# Antibody Fv variants against a DUF3253 domain-containing protein from Rhodospirillum rubrum

The target was a DUF3253 domain-containing protein from the bacterium Rhodospirillum rubrum; the stretch used may be one domain of it.

Target sequence: MPRPLPEARLVRETILDLCRAKGGGKTLCPTDIAKALVREGEDWHPYLAPVRREAFALAKAGEIGVFRKGKPIDPGAAHGVIRLGLPVAAPAEAAEGGEAP

The binder was an antibody Fv, a heavy-chain variable domain paired with a light-chain one. Residues are numbered sequentially along each chain as shown, not by an antibody numbering scheme.

Starting design: VH: QVQLQQSGPELVKPGASVKISCKASGYDFTESWMNWVKQRPGQGLEWIGRIALEADVTNYSEKFKGKATLTADKSSSTAYMHLSSLTSVDSAVYFCARNGPFGSIGSAMRYWGQGTSVTVSS VL: DILLTQSPAILSVSPGERVSLSCRASQSINDYVHWYQQRTNGSPRPLIKYTSELVSGIPSRFSGSGSGTDFTLNINSVESEDIADYFCQQLNVTTFTFGAGTKLELK

Modelled complex:
Amino acid sequence: MPRPLPEARLVRETILDLCRAKGGGKTLCPTDIAKALVREGEDWHPYLAPVRREAFALAKAGEIGVFRKGKPIDPGAAHGVIRLGLPVAAPAEAAEGGEAP
Amino acid sequence: QVQLQQSGPELVKPGASVKISCKASGYDFTESWMNWVKQRPGQGLEWIGRIALEADVTNYSEKFKGKATLTADKSSSTAYMHLSSLTSVDSAVYFCARNGPFGSIGSAMRYWGQGTSVTVSS
Amino acid sequence: DILLTQSPAILSVSPGERVSLSCRASQSINDYVHWYQQRTNGSPRPLIKYTSELVSGIPSRFSGSGSGTDFTLNINSVESEDIADYFCQQLNVTTFTFGAGTKLELK
């Protein structure tokens, strides 16, 4: 039988732990997460979709940030190259669209 | 051939610190995690933590946060573990261990160093 | 944290016997369970990875199985070189935990 991709909980916790281990103000790419999750002898490319899916969910919940060119972006609008990291100091203002008040 | 060569035995006094080295040679350092494992005499294995050489990421077992600090020098393929504020319970053999080629954080530790004995005596 | 309980702690056997070593997790876990052998004064080496996959170069008399909370290492016919300590290891999210080990000795 084909080996299933990792459970969503393992993917989410791996993203969280690696972002925390990297530290504030630093980021990882989804490839770093996929390579950490891949089993010995497997191709890591199929892991990218579950990594992106779970990263989006975590970012929507405010637990991580999604970045492009060093700037936080809305995870729902993410396309192309993104990076993952701890939320920046003002993510609530970013969630308000920067002009909410 | 992947080989892990650790630094020699350490005899230290309580309260001192020690830094153990683990020099890697052979295949695939760009995909590797270096793990550290403690084994007290006549006892089992304890995972201390790991460091990813490529991504500059460290993870620690909760028990060893504040006790162990993991670093690496990519240019010399050498990993280091610094143990601080040593007491008698820190007397143990310490291993470095690497996941196999293309290994993830969850893969088996295929390659092991020979171990470094640390003895803390008053 | 997940606790791995290995039993028995010590197992005395004669060559040729079939043995089973138990590793029980304190809660249901994934199949990221690995088994290691450590001979006296040696470094550990992996025998079984991912619950049931035989590591390259390990004799086929070793096998592994299990799921949920219960995992087993089997040695179909023990040989004298199999005298060692055996440890199970599991991945708990992103951290490893080892069992306390089973010492296999000759009668």

All structures and binding changes here were computed by a model that judges predicted interfaces; nothing was measured in a laboratory.

The starting design sat on a target surface made of a helix (R9, L10, E13, T14, D17, L18, A21 and K22), a second helical stretch (K35, A36 and L37), and loop residues including R3, L28, V38, R39 and E40. The surface mixes greasy patches with many charges. On the heavy chain, the backbone of A55 in CDR-H2 hydrogen-bonded to target K22. In CDR-H3, the S104 side chain hydrogen-bonded to the backbone of target A36 and V38, while I105 rested against A36 and paired with it backbone to backbone. The light chain supplied most of the charged contacts: D31 in CDR-L1 formed a salt bridge with target R39, framework K49 with E40, and E53 in CDR-L2 with R3. Light-chain Y32 lay against L10 and R39, and Y50 against R39, with its side chain also hydrogen-bonding to the backbone of E40. In CDR-L3, V93 touched E13, and T94 contacted T14 and hydrogen-bonded to D17.

Each variant below was compared with the parent, meaning the best design up to that point. The starting design was the first parent.

1. This variant combined F to Y at heavy-chain position 102, in CDR-H3, with Y to K at light-chain position 50, in CDR-L2. The pair was predicted to weaken binding, so the parent was kept. Heavy-chain F102 had made no steady contact with the target. Light-chain Y50 had more to lose: its ring lay against target R39 and its side chain hydrogen-bonded to the backbone of E40. The model could not place either new residue reliably. A likely reason is that lysine gave up the aromatic surface and brought a positive charge towards the positive R39, although the two mutations were not separated.

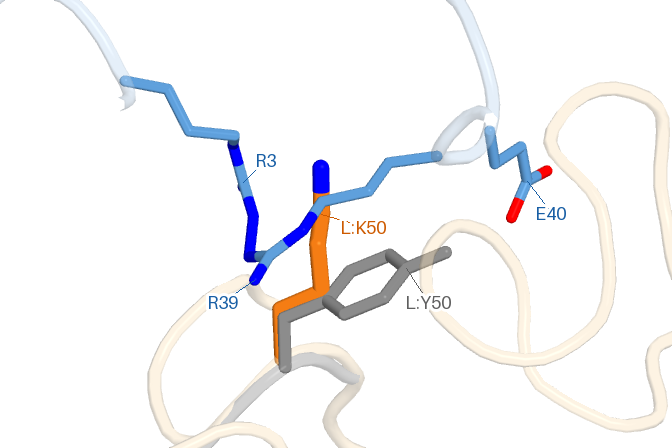
Y to K at light-chain position 50, laid onto the earlier design's pose, with the old side chain in gray, the new one in orange and target residues R3, R39 and E40 in blue. Each close-up shows one of several predicted models, with close polar atoms joined by dashes; the description keeps to bonds found in a majority of the models.

2. Here E to D at heavy-chain position 54, in CDR-H2, was paired with Y to K at light-chain position 50. The combination was predicted to be severely damaging, and the parent stayed as it was. Heavy-chain E54 had only grazed target K35, and aspartate keeps the negative charge on a shorter side chain. At light-chain position 50, the mutation removed the tyrosine that had covered R39 and hydrogen-bonded to the backbone of E40. Neither replacement was positioned with confidence. Lysine's like charge near R39 is again a plausible cause, but the variant cannot show how much of the loss came from each chain.

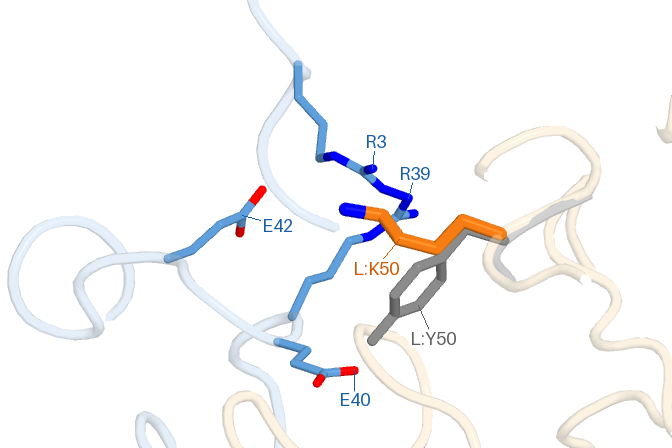
Y to K at light-chain position 50, laid onto the earlier design's pose, with target residues R3, R39, E40 and E42.

3. The mutations were R to S at heavy-chain position 110, near the end of CDR-H3, and Y to K at light-chain position 32, in CDR-L1. Together they were predicted to weaken binding, and neither was carried forward. Heavy-chain R110 had come only marginally close to target E40. Light-chain Y32 had been a fuller contact, its ring lying against the greasy L10 and the long side chain of R39. In the variant, both positions lost a dependable placement. The loss of aromatic surface at position 32 probably contributed, though the simultaneous change at R110 leaves its share unknown.

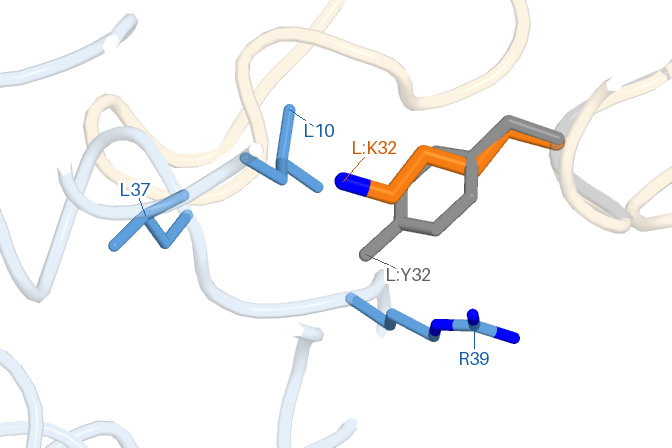
Y to K at light-chain position 32, laid onto the earlier design's pose, with target residues L10, L37 and R39.

4. Two heavy-chain mutations were made: N to S at position 59, in CDR-H2, and S to I at position 107, in CDR-H3. Binding was predicted to weaken, and the parent did not change. N59 had touched target D17, L18 and A21 only lightly, and S107 had been similarly peripheral to E40. After the mutations, neither residue had a trustworthy position. Isoleucine cannot offer the charged E40 a polar partner, which may have counted against it, but the loss could equally have come from position 59.

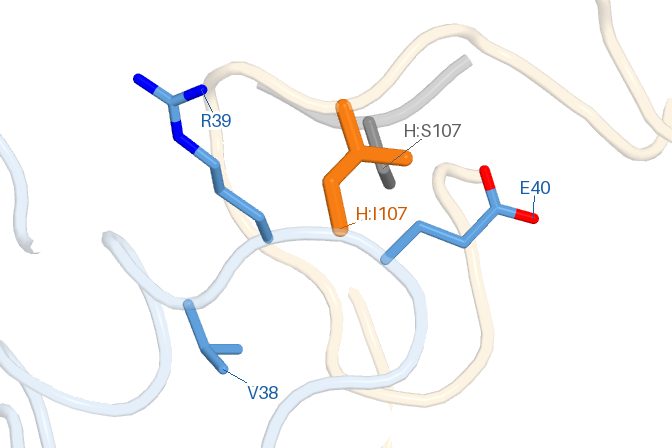
S to I at heavy-chain position 107, with target residues V38, R39 and E40.

5. This variant carried I to N at heavy-chain position 105, in CDR-H3, and T to R at light-chain position 94, in CDR-L3. It was predicted to weaken binding drastically, and was set aside. Heavy-chain I105 had rested against target A36 while the two backbones hydrogen-bonded. Light-chain T94 had lain against T14 and D17 and hydrogen-bonded to D17. The model settled on no reliable arrangement for either replacement. Putting a polar asparagine where a greasy side chain had met alanine may be part of the explanation. Arginine has the opposite charge to D17, yet that potential attraction did not rescue the pair.

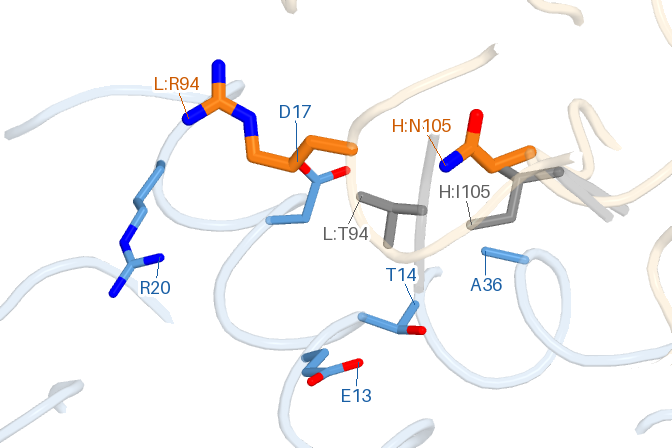
T to R at light-chain position 94 and I to N at heavy-chain position 105, with target residues E13, T14, D17, R20 and A36.

6. A single mutation, K to H at light-chain position 49, changed a framework residue beside CDR-L2. It was predicted to be tolerated, with binding about level with the parent, which was retained. K49 had formed a salt bridge with target E40. Histidine lay against E40 instead, and heavy-chain P101 also moved into contact with that glutamate. These replacement contacts may have made up for the lost salt bridge.

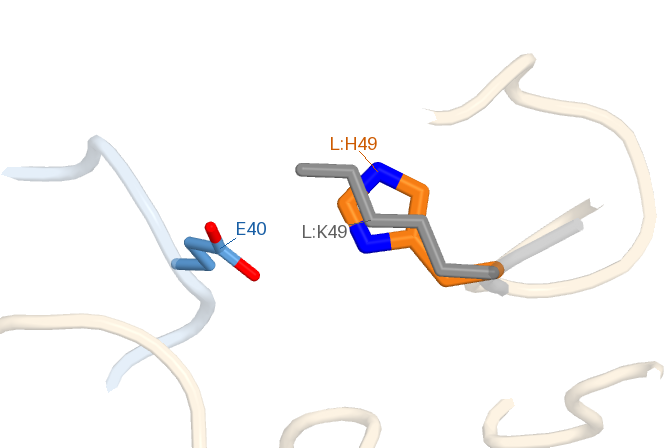
K to H at light-chain position 49, with target residue E40.

7. N to R at light-chain position 92, in CDR-L3, was tested alone. It was predicted to strengthen binding, and the variant became the new parent, carrying R92 forward. The contacts do not explain the gain. N92 had made no steady contact with the target, and neither did R92. Elsewhere, light-chain Y32 lost its contact with target L10, and T94 lost its contact with T14. The mutation is therefore credited with the predicted improvement, but its mechanism remains open.

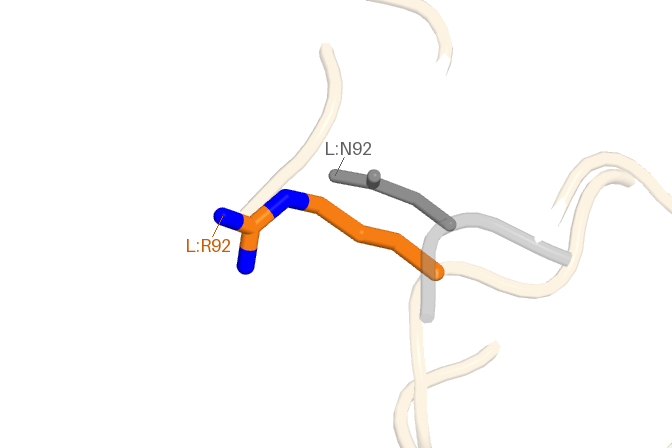
N to R at light-chain position 92, where no target residue is close enough to be drawn.

8. With R92 now in the parent, S to N at heavy-chain position 107 was combined with N to G at light-chain position 30, in CDR-L1. The pair was predicted to weaken binding, so the parent remained in place. Heavy-chain N107 stayed at the edge of target E40, much as S107 had, while light-chain G30 lost a faint contact with L10. Other changes pointed both ways. Heavy-chain P101 met E40 and light-chain Y32 regained L10, but Y50 lost its hydrogen bond to the backbone of E40, and R92 came near the like-charged R9. This mixture does not single out a cause.

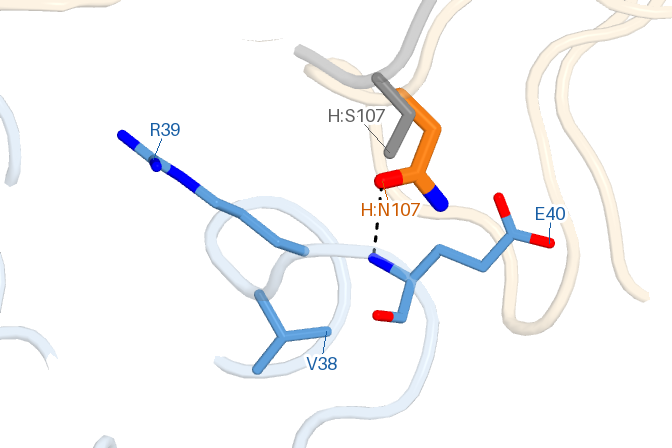
S to N at heavy-chain position 107, with target residues V38, R39 and E40.

9. Y to E at light-chain position 32 was the only mutation. It was predicted to be severely damaging, and the parent kept its tyrosine. In this parent, Y32 lay against target R39. Glutamate has the opposite charge to R39 and might have been expected to pair with it, but the model found no dependable placement for it. The result, which belongs to this position alone, suggests that the broad aromatic surface mattered more here than a chance to pair charges.

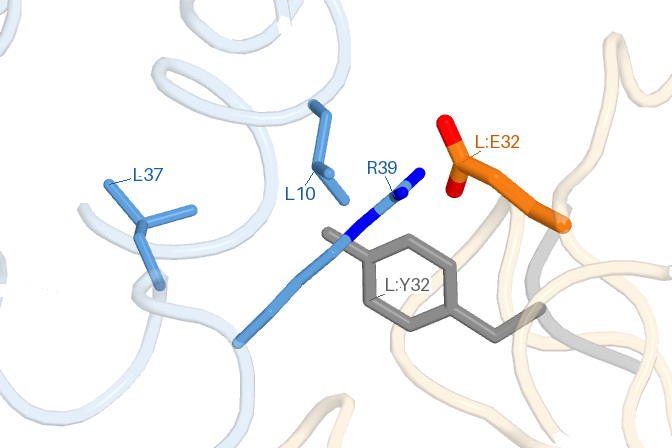
Y to E at light-chain position 32, with target residues L10, L37 and R39.

10. This variant joined G to E at heavy-chain position 103, in CDR-H3, with K to R at light-chain position 49. The combination was predicted to be strongly damaging, and neither mutation was kept. Heavy-chain G103 had passed close to target K35 and A36 with little real contact, while light-chain K49 had formed a salt bridge with E40. Both new side chains were left without a confident position. Arginine preserves the positive charge at position 49, so the bulk of glutamate in place of glycine is a reasonable suspect, but the pair does not prove it.

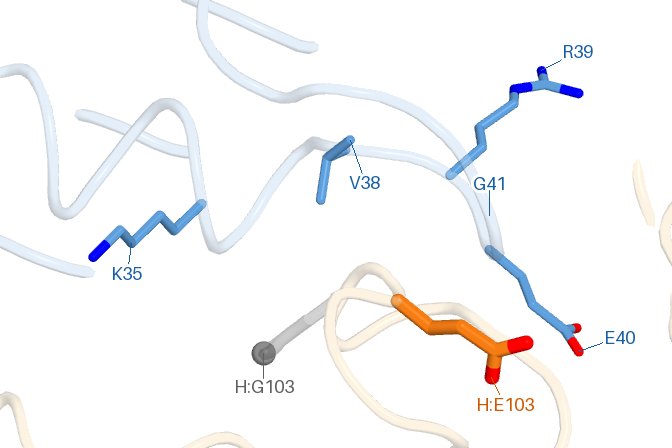
G to E at heavy-chain position 103, laid onto the earlier design's pose, with target residues K35, V38, R39, E40 and G41.

11. Two heavy-chain mutations came together: V to I at position 57, in CDR-H2, and G to Y at position 106, in CDR-H3. They were predicted to be advantageous, and both entered the new parent alongside light-chain R92. V57 had only skimmed target L18, A21, K22 and L28, whereas the larger I57 lay firmly against A21 and L28. G106 had offered little to A36; Y106 covered L10 and L37 and hydrogen-bonded to T14. Heavy-chain W33 also reached L18, R50 formed a salt bridge with D17, and N59 hydrogen-bonded to the backbone of D17. One loss was the hydrogen bond from light-chain Y50 to the backbone of E40. The added greasy surface probably helped, but the gain cannot be divided between the two mutations.

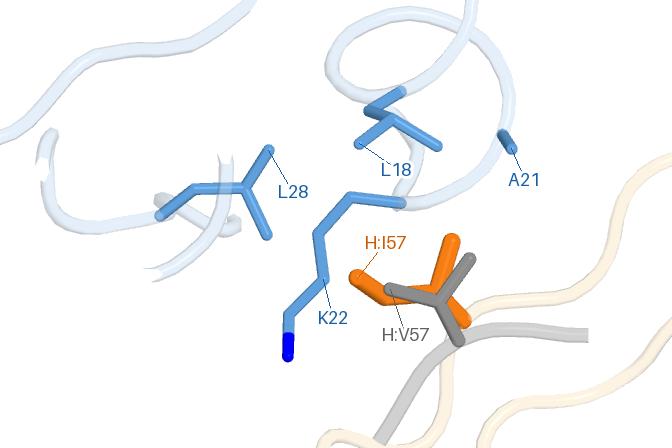
V to I at heavy-chain position 57, with target residues L18, A21, K22 and L28.

12. The heavy-chain mutations were I to Q at position 57 and G to D at position 103. They were predicted to weaken binding severely, leaving the parent with I57 and G103. I57 had rested against target A21 and L28, and G103 had lightly approached K35 and A36. Neither glutamine nor aspartate was placed with confidence. Glutamine's polar end is a poor match for alanine and leucine, which may explain some of the loss, though the added side chain at position 103 could also be responsible.

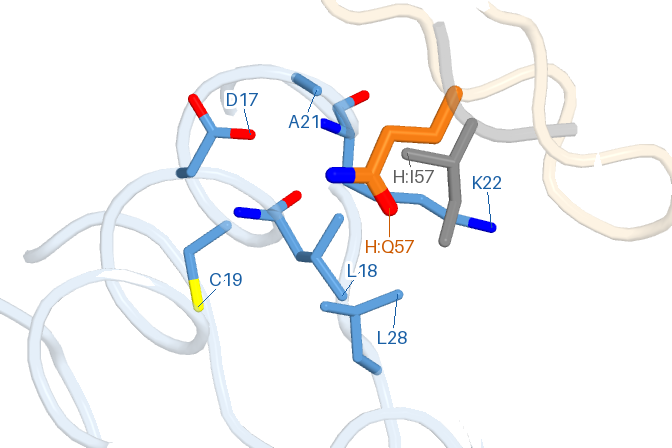
I to Q at heavy-chain position 57, laid onto the earlier design's pose, with target residues D17, L18, C19, A21, K22 and L28.

13. This variant combined T to I at heavy-chain position 58, in CDR-H2, with P to G at position 101, in CDR-H3. The pair was predicted to strengthen binding, and both mutations joined the parent. Direct contacts hardly changed: position 58 still only brushed target A21, and position 101 stayed on the fringe of E40. Nearby, heavy-chain S104 gained a backbone-to-backbone hydrogen bond with K35 but lost its side-chain bond to the backbone of A36. Light-chain Y50 hydrogen-bonded to E40, while heavy-chain N59 lost its bond to the backbone of D17. Glycine allows a loop more freedom than proline, which may have helped CDR-H3 settle, but the two mutations were never tested apart.

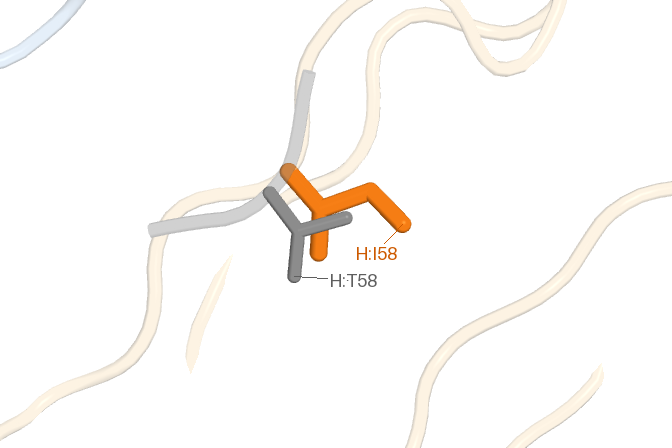
T to I at heavy-chain position 58, where no target residue is close enough to be drawn.

14. V to S at light-chain position 93, in CDR-L3, was made alone. It was predicted to be neutral, and the parent kept its valine. V93 had lain against target E13, a contact the smaller serine did not hold. Neighboring light-chain R92 formed a salt bridge with E7 and also met L10. Against that, Y50 lost its hydrogen bond to E40 and E53 lost its salt bridge with R39. These gains and losses may have roughly cancelled.

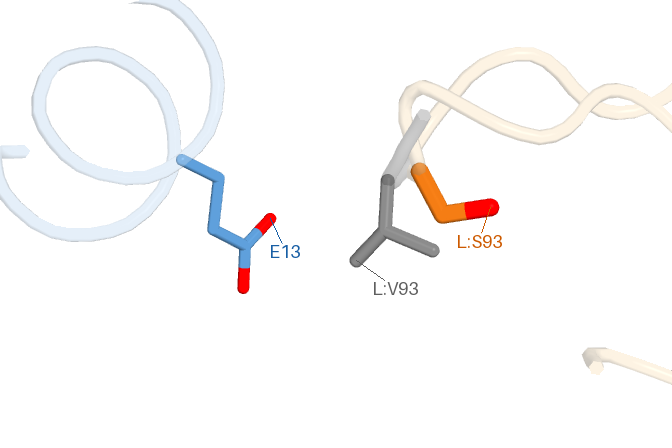
V to S at light-chain position 93, with target residue E13.

15. The light-chain mutations V to S at position 93 and T to L at position 94 were combined. Predicted binding was essentially unchanged, and the parent was retained. S93 no longer held target E13. L94 still lay against D17 but had lost threonine's hydrogen bond to it. Light-chain R92 formed a salt bridge with E7 and touched L10, while E53 lost its salt bridge with R39. The new R92 contacts may have offset the losses.

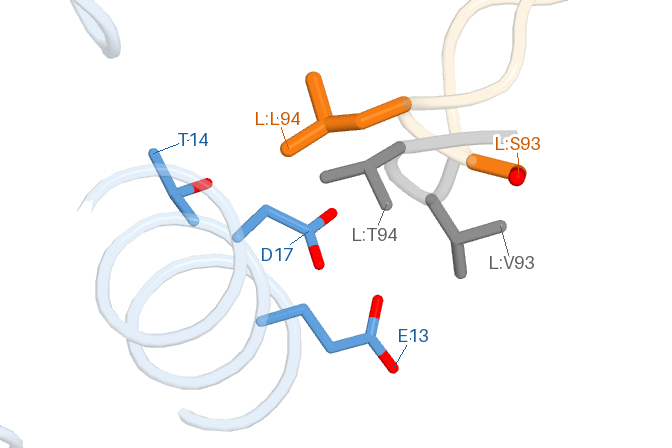
T to L at light-chain position 94 and V to S at position 93, with target residues E13, T14 and D17.

The overall best was the parent left by variant 13. It carried five mutations: heavy-chain V57I, T58I, P101G and G106Y, and light-chain N92R.

Final design: VH: QVQLQQSGPELVKPGASVKISCKASGYDFTESWMNWVKQRPGQGLEWIGRIALEADIINYSEKFKGKATLTADKSSSTAYMHLSSLTSVDSAVYFCARNGGFGSIYSAMRYWGQGTSVTVSS VL: DILLTQSPAILSVSPGERVSLSCRASQSINDYVHWYQQRTNGSPRPLIKYTSELVSGIPSRFSGSGSGTDFTLNINSVESEDIADYFCQQLRVTTFTFGAGTKLELK

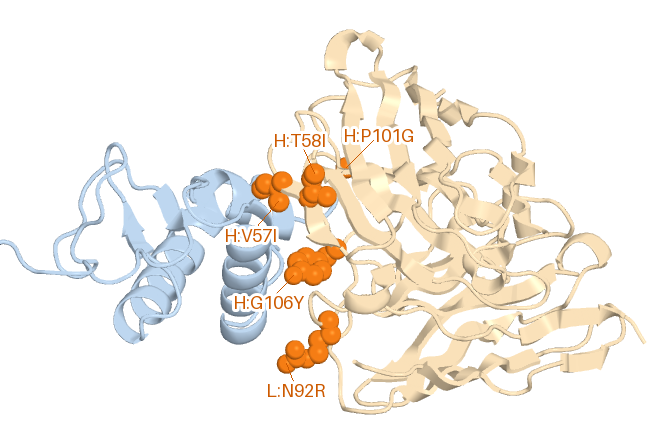
The whole final complex, with the target in pale blue, the binder in pale orange and the side chains that differ from the start as orange spheres.

Its binding was predicted to be far stronger than the starting design's, with a confidently modelled interface. In that model, light-chain R92 formed a salt bridge with target E13 despite lying close to the like-charged R9.

Taken together, the predictions favor a binder that covers the target's greasy patches and answers its charges around them. On the heavy chain, position 57 appears to want a greasy side chain against L18, A21 and L28, and position 106 an aromatic one that covers L10 and L37 and can hydrogen-bond to T14. Those two gains arrived together, so their shares are unknown. I105 against A36 is best left greasy, and G103 best left small, since both acidic replacements there fell in severely weakened pairs. The benefit of I58 and G101 is likewise known only for the pair.

On the light chain, the clearest evidence is at position 32, where an aromatic residue is favored: glutamate alone was severely damaging, and lysine appeared in a weakened pair. Tyrosine also looks best at position 50, with lysine suspect beside R39. Arginine at position 92 was advantageous alone. Position 49 suits a positive charge facing E40, although histidine was tolerated. Positions 93 and 94 are more forgiving of serine and leucine, but arginine at 94 carries a warning from a failed pair. Above all, the predictions advise against trading established aromatic or greasy contacts for charged or polar side chains simply because an opposite charge lies nearby.